Side-chain replacements in a nanobody designed against Rru_A2144

The target is the UPF0386 protein Rru_A2144 from Rhodospirillum rubrum.

Target sequence: MTISRTEQRVLHVLALGGRILHERGEGPKITTITCVTRDGLILADCDLAVFSRLRRRRLIESRAGGPYRLSPLGRAMVRPQSDNQGHITC

Starting nanobody (VHH), numbered sequentially: EVQLVESGGGVVQPGGSLRLSCAASGFTGSFDFSAWYRQAAGIERELIASILSRGTRYYVDSVKGRFTISRDNSENTMYLQMNSLRAEDTGLYYCARATRGPIITQYWGQGTLVTVSS

Every structure and outcome described here is a computational prediction, not a measurement.

1. L52V and G55N alter the binder's CDR2, where L52 rests against target L21, H22 and E23, and G55 makes a backbone hydrogen bond to target E23. The mutant ranks far lower than the start, which remains the working design. Valine no longer reaches target H22, and asparagine only grazes E23. Either loss could be responsible.

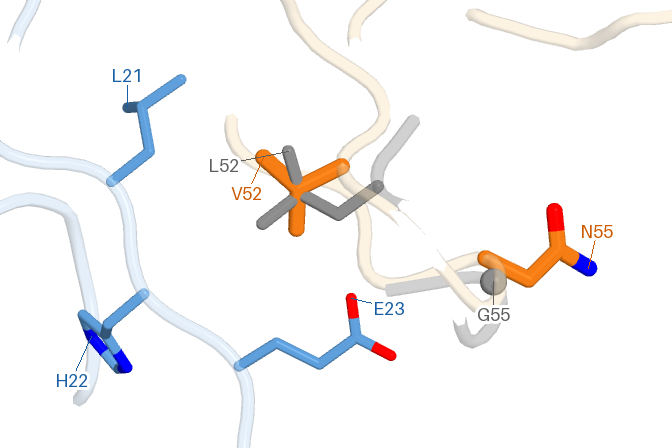
L52V and G55N beside target L21, H22 and E23, with old side chains gray, new ones orange and target residues blue. Only one of the repeated predictions is pictured each time, with dashes for its possible hydrogen bonds; the text follows the consensus of the predictions, so the two can differ.

2. S30T, S53R and R100H span all three CDRs. S30 has no persistent contact, S53 hydrogen-bonds to target E23, and R100 to target T34 and the I33 backbone. Ranking slightly higher, the mutant becomes the working design. T30 remains free, R53 keeps only a backbone bond to target E23, and H100 both bonds to and lies against target T34. That packing may offset the lost bonds.

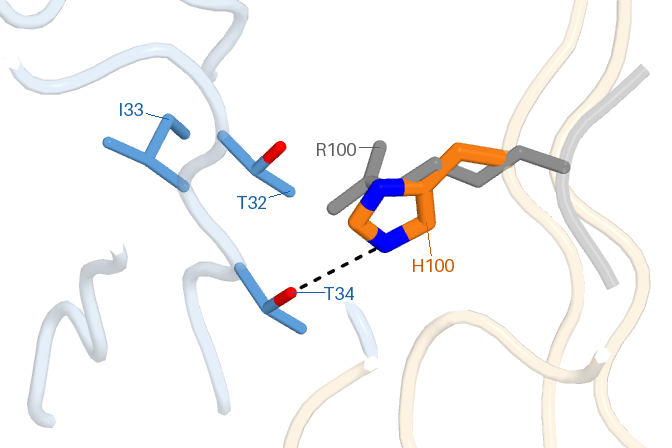
R100H beside target T32, I33 and T34.

3. R54H and T56Y replace two CDR2 residues hydrogen-bonded to target E23, with R54 also touching target G25. The pair is computed to be strongly unfavorable. Tyrosine reaches target H22 and G65 but loses threonine's side-chain bond to E23, and histidine gives up G25. Bulky rings may disturb the fit along this strand.

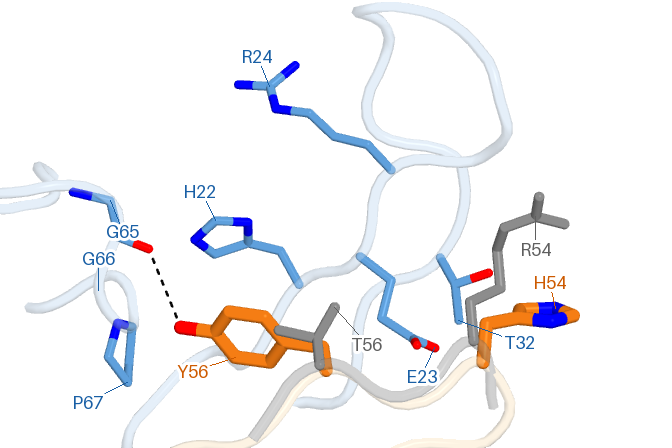
T56Y and R54H near target H22, E23, R24 and G65.

4. L52I and H100S change the leucine lying over target L21 to E23 and the CDR3 histidine bonded to target T34. The mutant ranks far lower. Isoleucine keeps the same partners, but serine makes no lasting contact, and framework bonds to target D39 and G40 disappear. Serine is probably too short, although isoleucine's branching may also contribute.

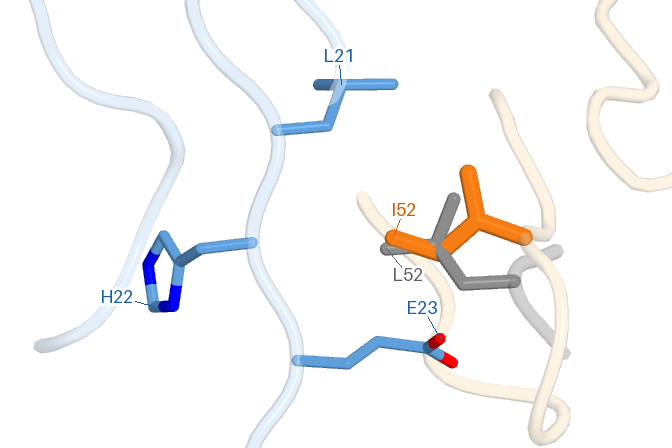
L52I beside target L21, H22 and E23.

5. T56S, H100R and I104F affect residues that contact target E23, T34 and the I42/A44 pair, respectively. The combination ranks lower. Serine and phenylalanine keep their predecessors' contacts, and arginine regains the target I33 backbone. Bonds from binder R45, G55 and Y58 are lost, suggesting a cost away from the replaced side chains.

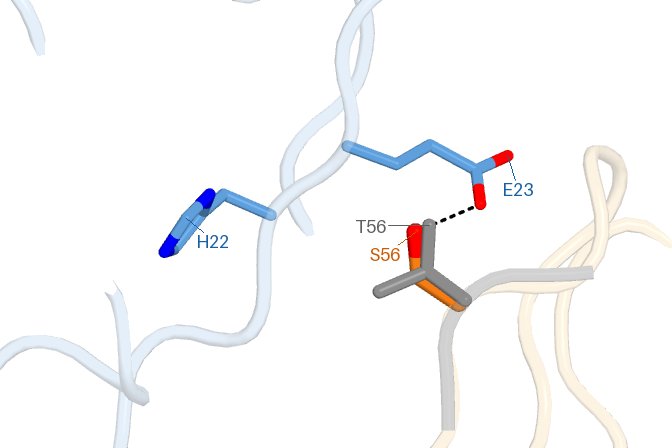
T56S beside target H22 and E23.

6. L52F enlarges the side chain against target L21 to E23, while T99V changes a CDR3 residue without stable contacts. The pair is computed to be favorable and is carried forward. The ring keeps leucine's partners and adds target T32 and T34, though binder R53 loses its backbone bond. Since V99 stays off the target, bridging two strands with F52 is the likelier cause.

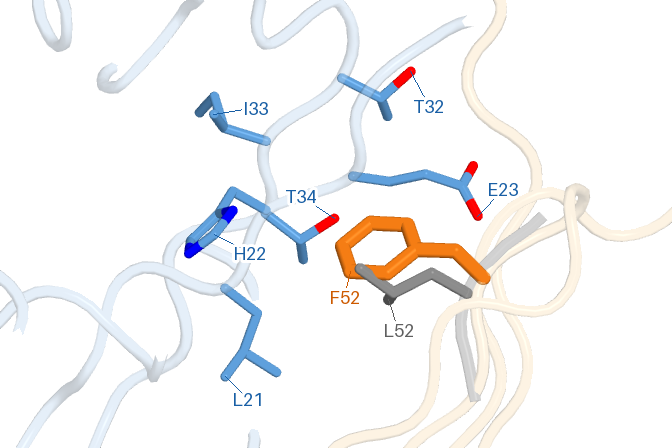
L52F with target L21 to E23 and T32 to T34.

7. R53K and T56H replace an arginine that now only brushes target E23 and the threonine bonded to it. This mutant ranks lower. Lysine remains peripheral, histidine trades the side-chain bond to target E23 for one to the H22 backbone, and binder H100 loses its bond to target T34. A small hydroxyl group may suit the target's glutamate better.

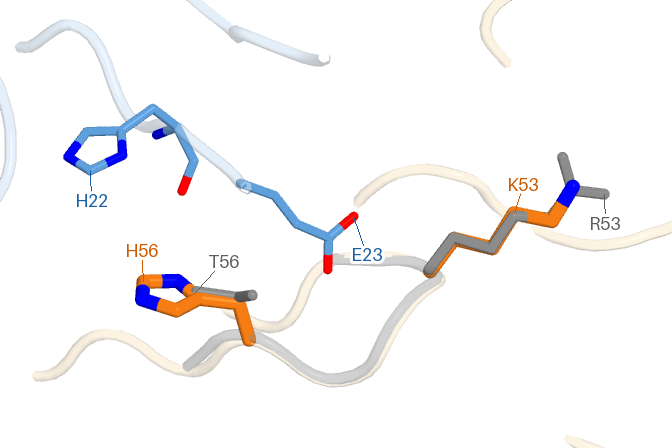
T56H and R53K beside target H22 and E23.

8. F33L, alone, replaces a CDR1 ring that covers target L21, T34 and V36. It ranks higher and joins the working design. Leucine retains target L21 and T34 but not V36, and several contacts elsewhere lapse. The contacts do not explain the gain, though a smaller residue might fit more easily alongside binder F52.

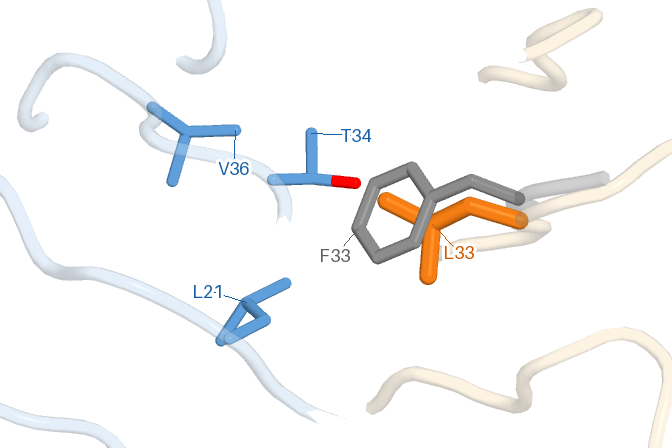
F33L beside target L21, T34 and V36.

9. Q106L replaces a CDR3 glutamine that bonds to the target G40 backbone and leans on I42. The replacement is computed to be strongly unfavorable. Leucine still touches target I42, but its side chain cannot hydrogen-bond, and the salt bridge from binder E44 to target R38 also goes. The amide probably helps position the binder on this loop.

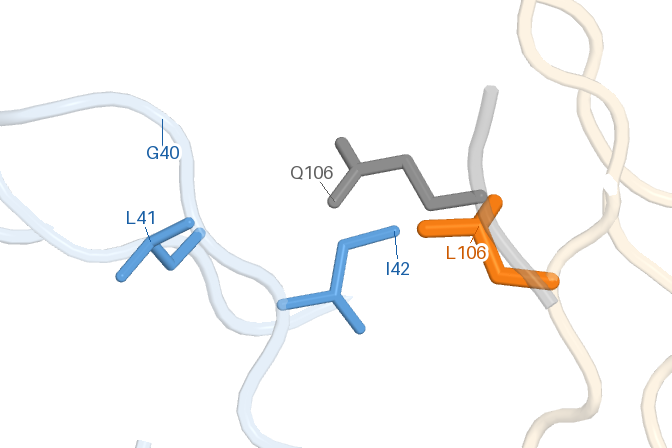
Q106L beside target G40, L41 and I42.

10. I103G and I104L change adjacent CDR3 residues, the first without regular contacts and the second just reaching target A44. The mutant ranks far lower. L104 now meets target I42 and G103 remains free, so the contacts offer little explanation. Glycine may make the loop too flexible.

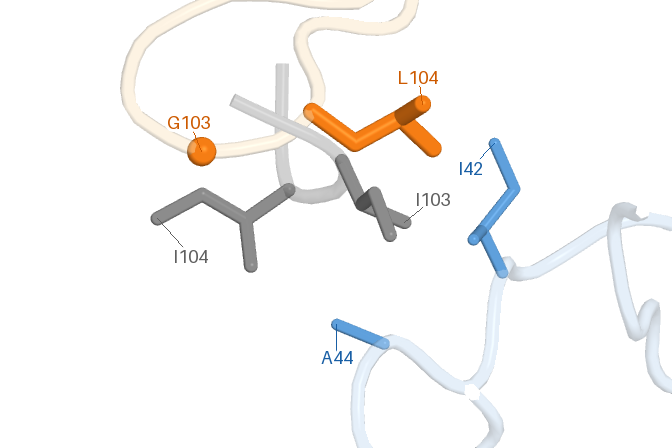
I104L and I103G near target I42 and A44.

11. L33W, A98L and H100R are combined. L33 sits against target L21 and T34, A98 skims target I42, and H100 now lightly touches target T32 to T34. The set is computed to be unfavorable. Tryptophan adds target V36 and I42, leucine presses on I42, and arginine bonds to I33 and T34, but framework contacts with target D39 are lost. The extra bulk may shift the binder.

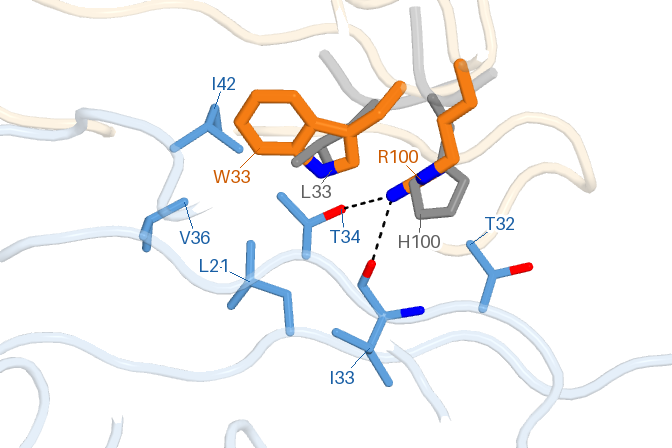
L33W and H100R near target L21, T34, V36 and I42.

12. L33N and F52N put polar amides in place of two side chains that share target L21, while I104F enlarges a residue at the edge of target A44. The mutant ranks far lower, and no reliable binding arrangement is predicted. Loss of hydrophobic cover over the target's strands is a plausible cause.

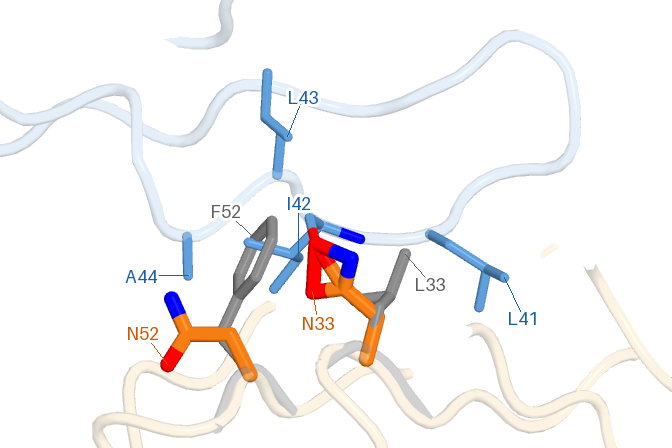
F52N and L33N, with the old binder overlaid on the new pose, near target L41 to A44.

13. F52L and H100R restore two starting residues. F52 spans target L21 to E23 and T32, and H100 grazes target T32 to T34. The reversion is computed to be strongly unfavorable. Leucine loses target T32, while arginine touches it and bonds to I33 and T34. The salt bridge to target R38 also breaks. Arginine's bonds apparently cannot compensate for these losses.

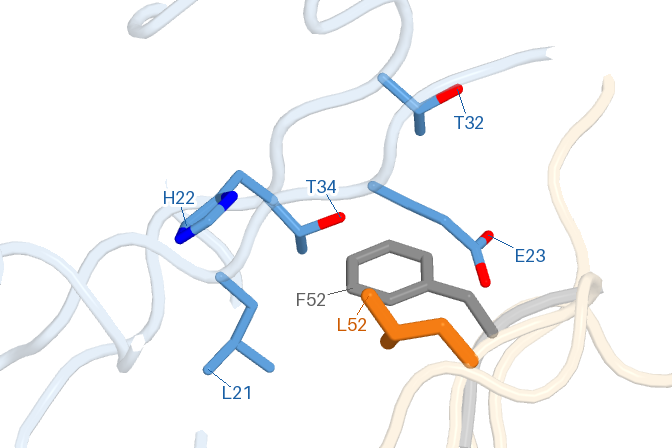
F52L with target L21 to E23, T32 and T34.

14. H100R, I103G and Q106L alter CDR3, where H100 lies loosely by target T34, I103 has no steady partner, and Q106 engages target G40 and I42. The result ranks far lower. Arginine bonds to target I33 and T34, but glutamine's bond to G40 and the R38 salt bridge vanish. Q106L, which caused these losses alone, may be sufficient explanation.

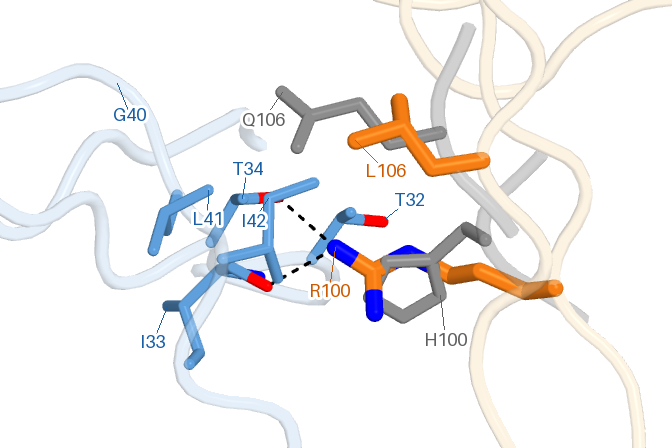
H100R and Q106L with target T32 to T34 and G40 to I42.

15. L33W, G55H and I103N replace the leucine on target L21 and T34, the glycine bonded to target E23, and an isoleucine without lasting contacts. The mutant ranks far lower, with a placement too uncertain to interpret. Crowding at binder position 33 or lost backbone freedom at 55 could contribute.

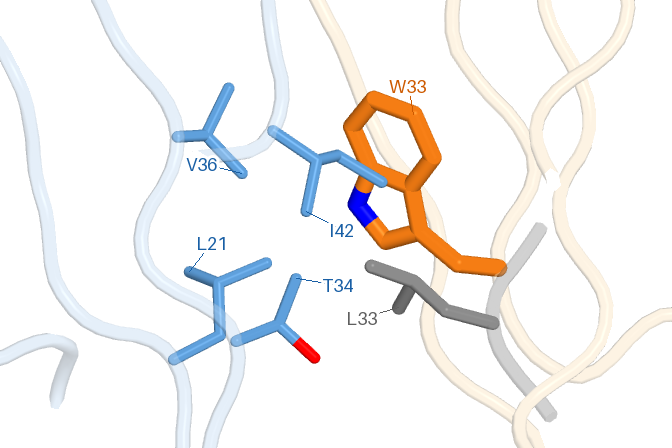
L33W near target L21, T34, V36 and I42.

The best design is mutant 8, which carries S30T, F33L, L52F, S53R, T99V and R100H and ranks far higher than the start.

Final sequence: EVQLVESGGGVVQPGGSLRLSCAASGFTGTFDLSAWYRQAAGIERELIASIFRRGTRYYVDSVKGRFTISRDNSENTMYLQMNSLRAEDTGLYYCARAVHGPIITQYWGQGTLVTVSS

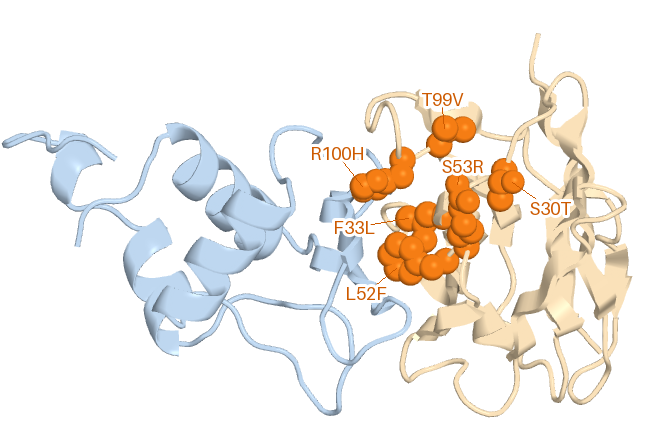
The final complex, with the target pale blue, the binder pale orange and side chains that differ from the start as orange spheres.

The predictions favor hydrophobic cover over the target's strands, with leucine at binder position 33 on target L21 and T34, and phenylalanine at 52 reaching from target L21 to T32. Beside them, binder R54, G55 and T56 hold target E23 through backbone bonds and a small hydroxyl side chain. The target's R38 to I42 loop is met by the binder's Q106 amide and framework residues Y37, E44, R45 and W108, with E44 supplying a complementary charge.

The clearest replacement to avoid is Q106L, tested alone. Evidence from combined replacements also argues against rings at binder position 56, replacing G55 or I103, tryptophan at 33, smaller residues at 52, and exchanging H100 for arginine or serine. Additional contacts do not by themselves improve predicted binding.